Scientist: The surface this nanobody covers is a mostly helical patch with adjoining loops, where aromatic and aliphatic side chains lie beside lysines and an arginine. It belongs to a bacterial GIY-YIG domain-containing protein.

The target sequence is: MKDYYVYILLCNDGSYYTGMTSNMDARLWQHNNAYFPECYTASRLPLKLVYQTTFSDKYQAFDFEHRIKGWSRKKKQALISVDWNALSKVNN

The starting binder is: QVQLQESGGGLVQAGGSLRLSCVASGRTVDLLFMVWFRQAPGKERKFVAAIEDDITLYAESVKGRFTISRDNAKNTVHLQMNSLKPEDTAVYYCHSVDIETIKHYWGKGTQVTVSS

Structure prediction before any mutation:
């Protein structure tokens, strides 16, 4: 079974990194340990996972990642601000 | 500032359809990130569907049955709900995030009841 994750990291300098992976745990480990020193995030530790969503179709995941990479900072902030997991009890 | 008003709820038999509407005022819907949430009795509020421009997102439990759409001319977002099930019974809330200010707004909700 293959799940595909699209995610956003908040970098130490306040910038956002958007990525896609089939293994979220392994990819977060790579980011947090600067496993690839050329990666945008390697010089911007610590990182915070601020958004994640899952697709069963890799083309849908790729399309979504590509589109949100191009979003303005404000659009990304709006996306991140929504309580997608709905674990908190929020009434107006 | 921004006000949201839901409509279109009601009582429907399982397998039926309903169309919810959320009319926004105080801001055009193309400047709002629009989200539908629902809250079943005794349960937490849960994400249903969202729309920004032409990008739509759906909770797994509603994919293929619900469709979110936007009508900019009427400053309205719709949720078309097909193949309704008793577990879809909930108060459905319209929620928006103003893209410029990141302020959040909620409607008062509309009741959807799906009988078996």
């Amino acid at each position: 079974m293959k799940d595909y994750y699209v995610y956003i990291l908040l970098c130490n300098d306040g910038s956002y990194y958007t990525g896609m992976t089939s293994n979220m745990d392994a990819r977060l480990w790579q980011h947090n340990n600067a496993y690839f020193p050329e990666c945008y995030t390697a010089s911007r530790l610590p990182l915070k996972l601020v958004y994640q969503t899952t697709f069963s179709d890799k083309y849908q995941a790729f399309d979504f990642e590509h589109r949100i990479k191009g979003w303005s900072r404000k659009k990304k902030q709006a996306l991140i601000s929504v309580d997608w997991n709905a674990l908190s009890k929020v009434n107006n | 500032q921004v006000q949201l008003q839901e409509s279109g709820g009601g009582l429907v038999q399982a397998g039926g359809s309903l169309r919810l509407s959320c009319v926004a005022s105080g801001r055009t819907v193309d400047l709002l990130f629009m989200v539908w949430f629902r809250q079943a009795p005794g349960k937490e509020r849960k994400f249903v569907a969202a729309i920004e421009d032409d990008i739509t997102l759906y909770a797994e439990s509603v994919k293929g049955r619900f469709t979110i759409s936007r009508d900019n001319a009427k400053n309205t977002v719709h949720l078309q709900m097909n193949s309704l099930k008793p577990e879809d019974t909930a108060v459905y809330y319209c929620h928006s995030v103003d893209i410029e200010t990141i302020k959040h707004y909620w409607g008062k909700g509309t009741q959807v009841t799906v009988s078996s």

How do they meet?

Colleague: All the structures and outcomes we discuss are computed, and none is measured in an assay. Numbering runs sequentially along each chain, without an antibody scheme. The binder's CDR2 covers target F64, R67, W71, K75 and W84, while CDR3 follows the helix from target K74 to S81. Binder F33 in CDR1 and nearby framework residues gather around target V82 and W84.

Scientist: The first round changes the binder's CDR3 with I99->A. What happens?

Colleague: It comes out far behind the starting design in the prediction. The isoleucine rests against target K74 and K75, whereas the alanine variant has no reliable placement. Lysines have long hydrocarbon stems, and alanine is probably too short to cover them.

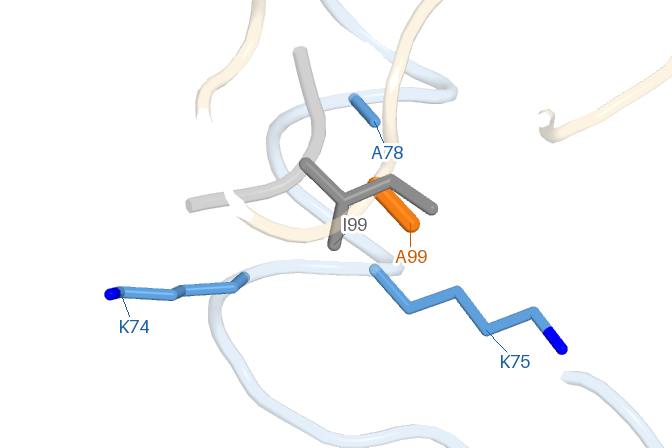
Binder I99->A, with the old side chain in gray, the new one in orange, and target K74, K75 and A78 in blue. In every panel, a dashed line is a polar contact in that particular model; the description keeps to bonds found in a majority of the models.

Scientist: What about A50->V in CDR2?

Colleague: The prediction is about level, so the starting design remains the incumbent. Either residue touches target W84. Nearby contacts rearrange: binder F33 and E52 gain packing against target K75, for example, while binder D53 loses its salt bridge to it. The gains and losses may cancel.

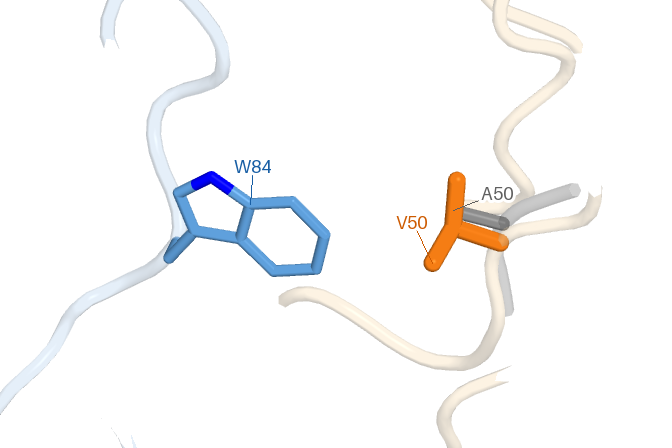
Binder A50->V beside target W84.

Scientist: And I99->M?

Colleague: The calculation strongly disfavors it. Where isoleucine lies against target K74 and K75, methionine leaves the binder without a dependable pose. Since methionine is also hydrophobic, I infer that shape matters here, with a compact, branched side chain fitting better than a flexible one.

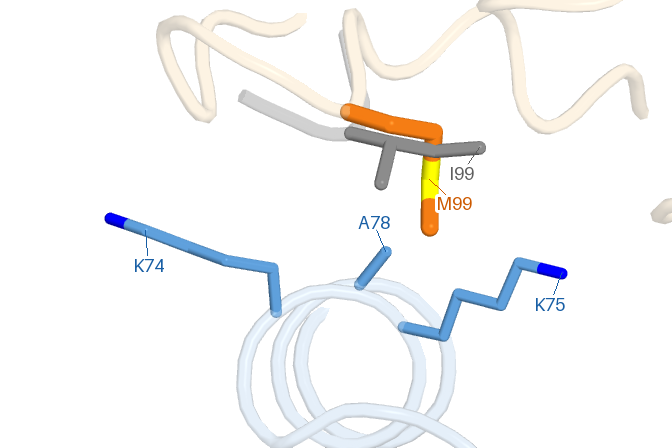
Binder I99->M, with the variant superimposed on the earlier design's pose, near target K74, K75 and A78.

Scientist: How does I102->Q, also in CDR3, fare?

Colleague: It is a better predicted binder and becomes the incumbent. Isoleucine sits against target Q77 and A78. Glutamine still touches target Q77 and adds hydrogen bonds to the backbone of target K74 and A78. Those bonds plausibly anchor the loop to the helix, outweighing a lost contact between binder W106 and target N92.

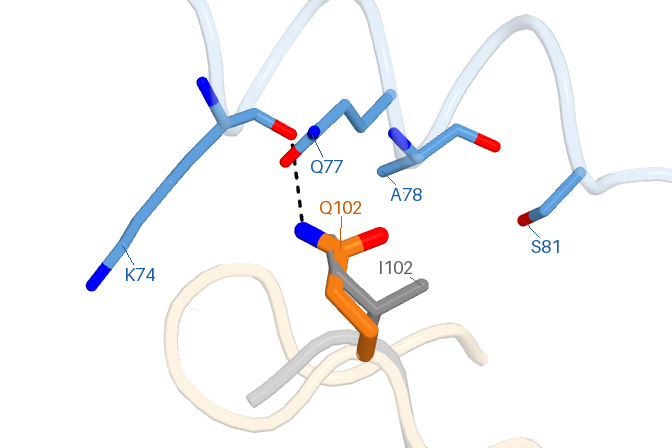
Binder I102->Q with target K74, Q77, A78 and S81.

Scientist: With that glutamine carried forward, what does I99->V do?

Colleague: The modelled interface deteriorates. Valine reaches target K74 and K75, as isoleucine does, but the salt bridge from binder E52 to target K75 disappears. Branching alone seems insufficient, and isoleucine's extra carbon may help hold the lysine in place.

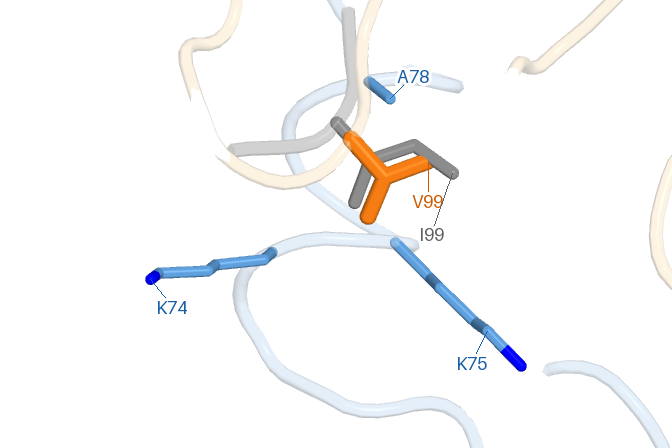
Binder I99->V alongside target K74, K75 and A78.

Scientist: Further along CDR3, what comes of H104->N?

Colleague: It is a much poorer predicted binder. Histidine both leans on target S81 and hydrogen-bonds to it, while the asparagine variant cannot be placed with confidence. A small polar amide may supply too little packing, though without a trustworthy pose that remains a guess.

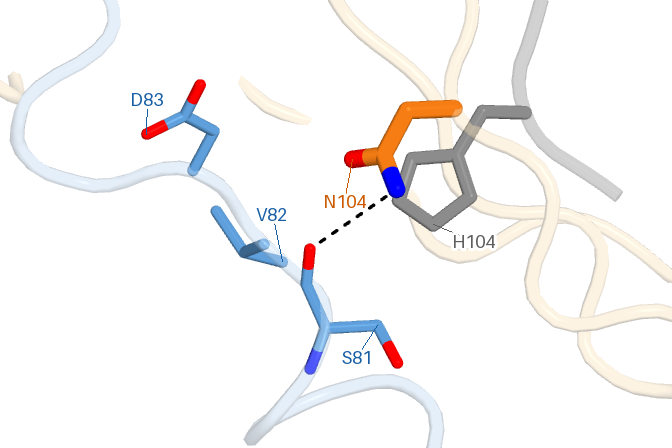
Binder H104->N near target S81, V82 and D83.

Scientist: What is the outcome for F33->Y in CDR1?

Colleague: It falls behind the incumbent in the prediction. Phenylalanine nestles among target W71, A78, L79, V82 and W84, and tyrosine loses the contacts with target W71 and A78. The added hydroxyl is probably awkward in such nonpolar surroundings, where burial costs it its bonds to water.

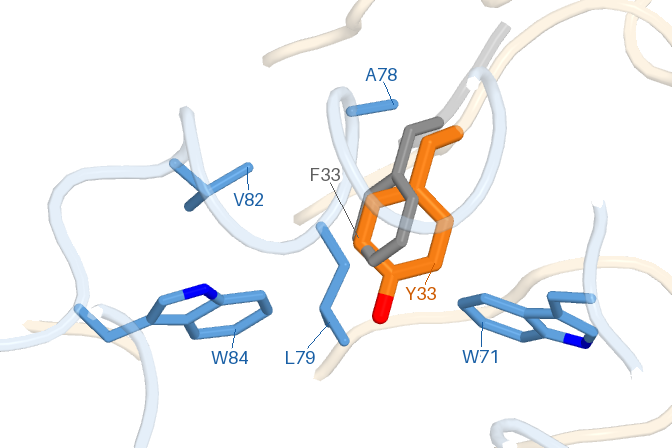
Binder F33->Y among target W71, A78, L79, V82 and W84.

Scientist: And the CDR2 substitution I55->L?

Colleague: The calculation has no real preference, and the incumbent stays. Both isomers contact target F64, R67 and W71. This spot apparently accepts an aliphatic side chain of that size with either branching pattern.

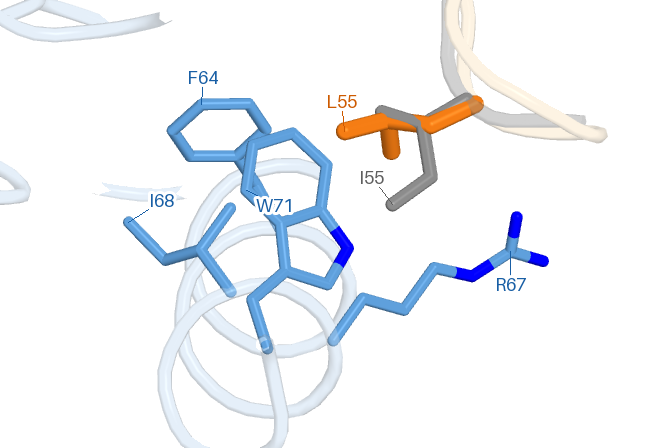
Binder I55->L with target F64, R67, I68 and W71.

Scientist: In the same loop, how about E52->L?

Colleague: The modelled interface improves, and this substitution joins I102->Q in the incumbent. Glutamate touches target W71 and forms a salt bridge with target K75. Leucine packs against both, although binder V35 loses touch with target V82. Covering the tryptophan ring and lysine stem seems worth more than the charge pair, perhaps because binder D53 still offers that lysine a salt bridge.

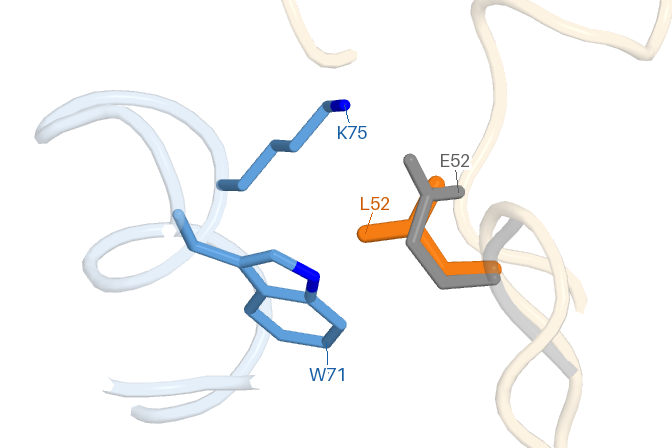
Binder E52->L beside target W71 and K75.

Scientist: From there, what does L52->W give?

Colleague: A far poorer predicted binder, so leucine stays. Tryptophan keeps the contact with target W71, gives up target K75, and reaches target F64, L79 and W84. Other contacts appear too, including binder L57 with target F55, so the contacts alone don't explain the drop. The large ring may crowd a surface that its binder neighbors already occupy.

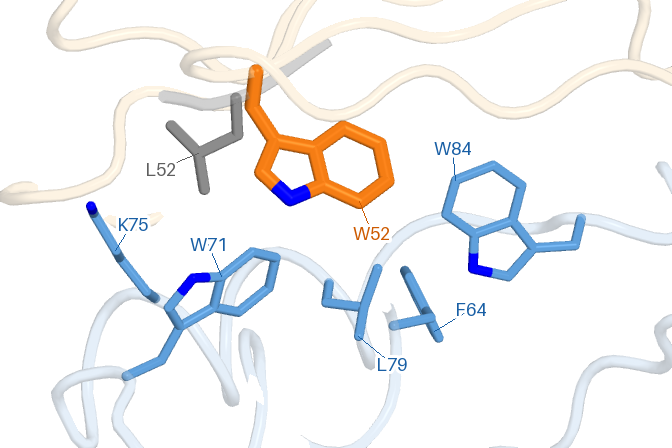
Binder L52->W among target F64, W71, K75, L79 and W84.

Scientist: The next round is L57->Y, in CDR2. How does it compare?

Colleague: It is disfavored by the calculation. Leucine spans target F64 and W84. Tyrosine retains target W84 and hydrogen-bonds to target T53, but leaves target F64, and binder F37 parts from target D83. The new polar bond apparently fails to repay the lost packing.

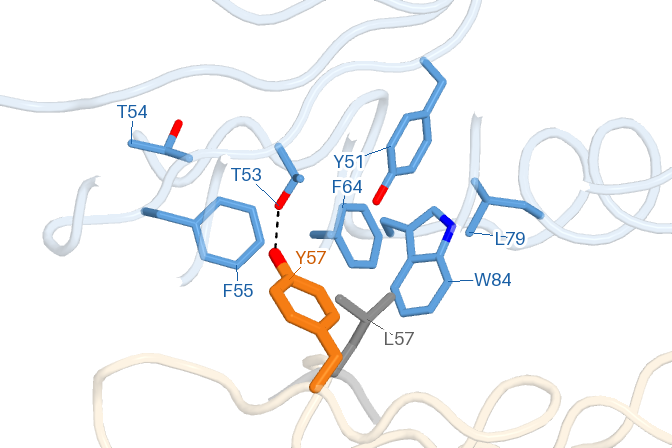
Binder L57->Y with nearby target residues including T53, F55, F64 and W84.

Scientist: And L57->P?

Colleague: That comes out behind in the prediction. Leucine's contacts with target F64 and W84 vanish, proline finds no lasting partner, and the binder shifts, picking up contacts elsewhere. Proline may also constrain the backbone, but both replacements here lose target F64, which suggests that reaching this ring matters.

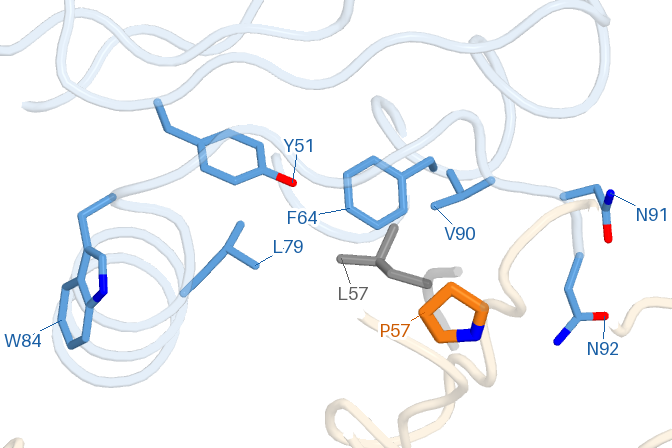
Binder L57->P with surrounding target residues including Y51, F64, L79 and W84.

Scientist: Back in CDR1, what happens with F33->E?

Colleague: The modelled interface deteriorates sharply. In this incumbent, phenylalanine contacts target A78, L79, V82 and W84, of which glutamate keeps only A78. Binder F37 also loses target D83. The likely cost is lost hydrophobic packing combined with a charge placed in a nonpolar patch.

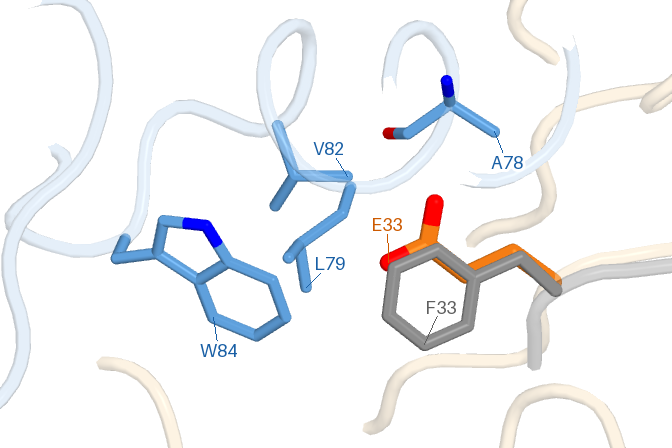
Binder F33->E near target A78, L79, V82 and W84.

Scientist: What about F33->V?

Colleague: It is a poorer predicted binder than the incumbent. Valine likewise keeps only target A78, and gains elsewhere, such as a hydrogen bond from binder D53 to target W71, don't make up the difference. It probably suffers less than glutamate because it is nonpolar, yet it lacks the ring's reach.

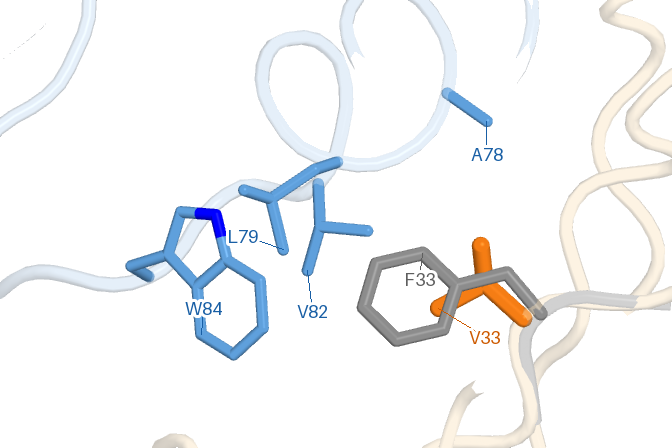
Binder F33->V with target A78, L79, V82 and W84.

Scientist: How does D54->E in CDR2 turn out?

Colleague: About even in the prediction, and it isn't adopted. Aspartate forms a salt bridge with target R67, while the longer glutamate only grazes that arginine. This suggests the bridge contributes little, as is common for charge pairs exposed to water.

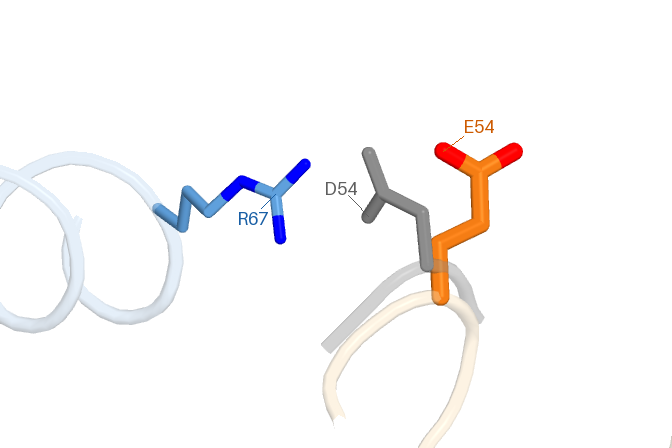
Binder D54->E beside target R67.

Scientist: And D54->M?

Colleague: The calculation again shows essentially no change, so aspartate remains. The salt bridge gives way to a backbone hydrogen bond with target R67, and binder Q102 picks up packing against target Q77. A negative charge seems dispensable at this position.

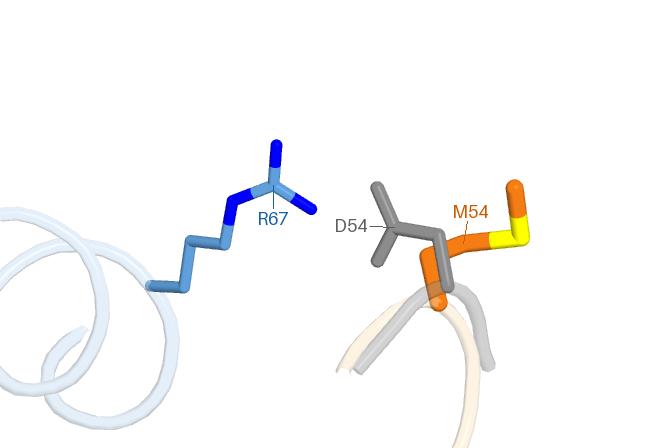
Binder D54->M next to target R67.

Scientist: Returning to CDR3, what does H104->I do?

Colleague: It roughly ties with the incumbent in the prediction and isn't carried forward. Isoleucine loses histidine's hydrogen bond to target S81 but still rests against it. The pose shifts, with binder F37 moving from target V82 and D83 to target W84, and binder I99 losing target K74. The new arrangement may compensate for what is lost.

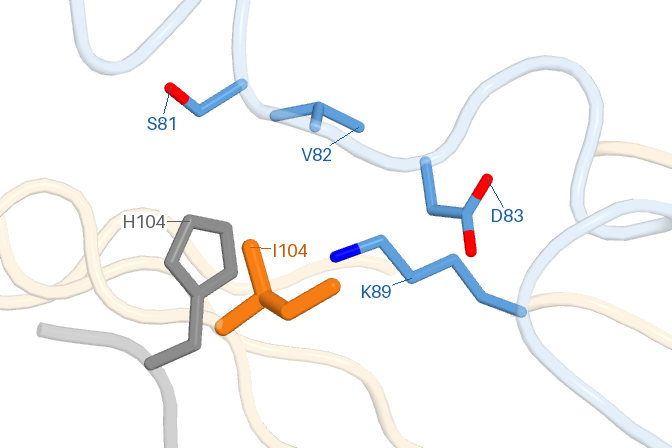
Binder H104->I near target S81, V82, D83 and K89.

Scientist: What about H104->T?

Colleague: It is neither favored nor disfavored by the calculation, so histidine stays. Threonine touches target S81 without the hydrogen bond. The binder again shifts, its F37 moves to target W84, and its Q102 loses the bond to the backbone of target A78. Taken with isoleucine and asparagine, this hints that packing on the serine matters more than bonding to it.

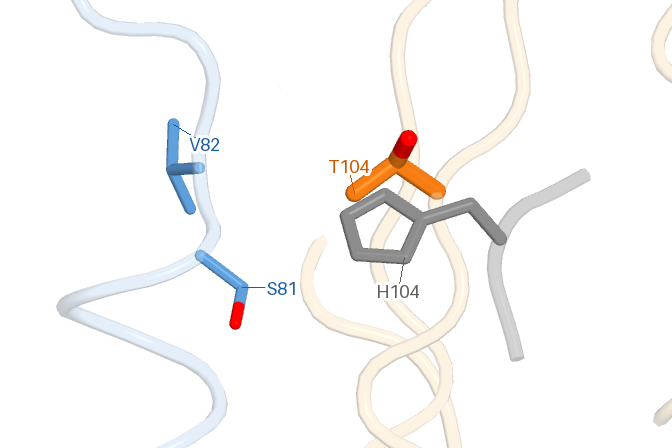
Binder H104->T beside target S81 and V82.

Scientist: Which design stands as the best overall?

Colleague: The one carrying E52->L/I102->Q. It comes out far ahead of the start in the prediction, though confidence in its modelled interface is moderate.

Its sequence is: QVQLQESGGGLVQAGGSLRLSCVASGRTVDLLFMVWFRQAPGKERKFVAAILDDITLYAESVKGRFTISRDNAKNTVHLQMNSLKPEDTAVYYCHSVDIETQKHYWGKGTQVTVSS

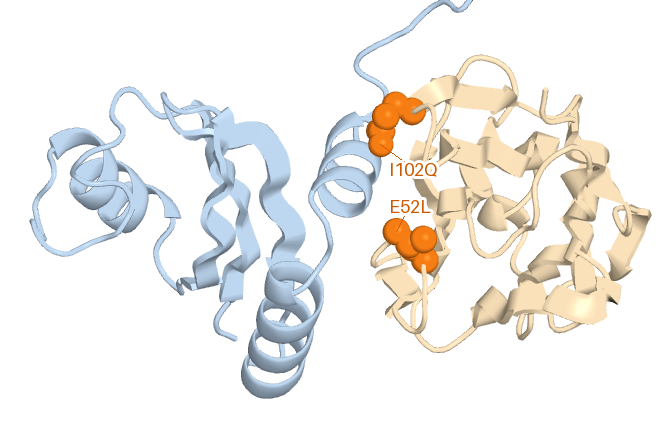
The whole final complex, with the target in pale blue, the binder in pale orange, and the changed binder side chains L52 and Q102 as orange spheres.

Scientist: So what does this target want from a binder?

Colleague: The predictions favor a closely fitted hydrophobic center. Binder F33 supplies a plain aromatic ring for target A78, L79, V82 and W84, and binder L57 spans target F64 and W84. Medium aliphatic side chains suit the lysine region, with binder L52 against target W71 and K75, and binder I99 against target K74 and K75. At binder position 102, the preference is for a glutamine that can hydrogen-bond to the helix backbone.

There is some predicted latitude at binder positions 50, 54 and 55, and position 104 accepts histidine, isoleucine or threonine against target S81, though the pose varies. On the binder, the calculations argue against asparagine at 104, tryptophan at 52, tyrosine or proline at 57, a shorter or more flexible side chain at 99, and a hydroxyl, a negative charge or a smaller side chain at 33.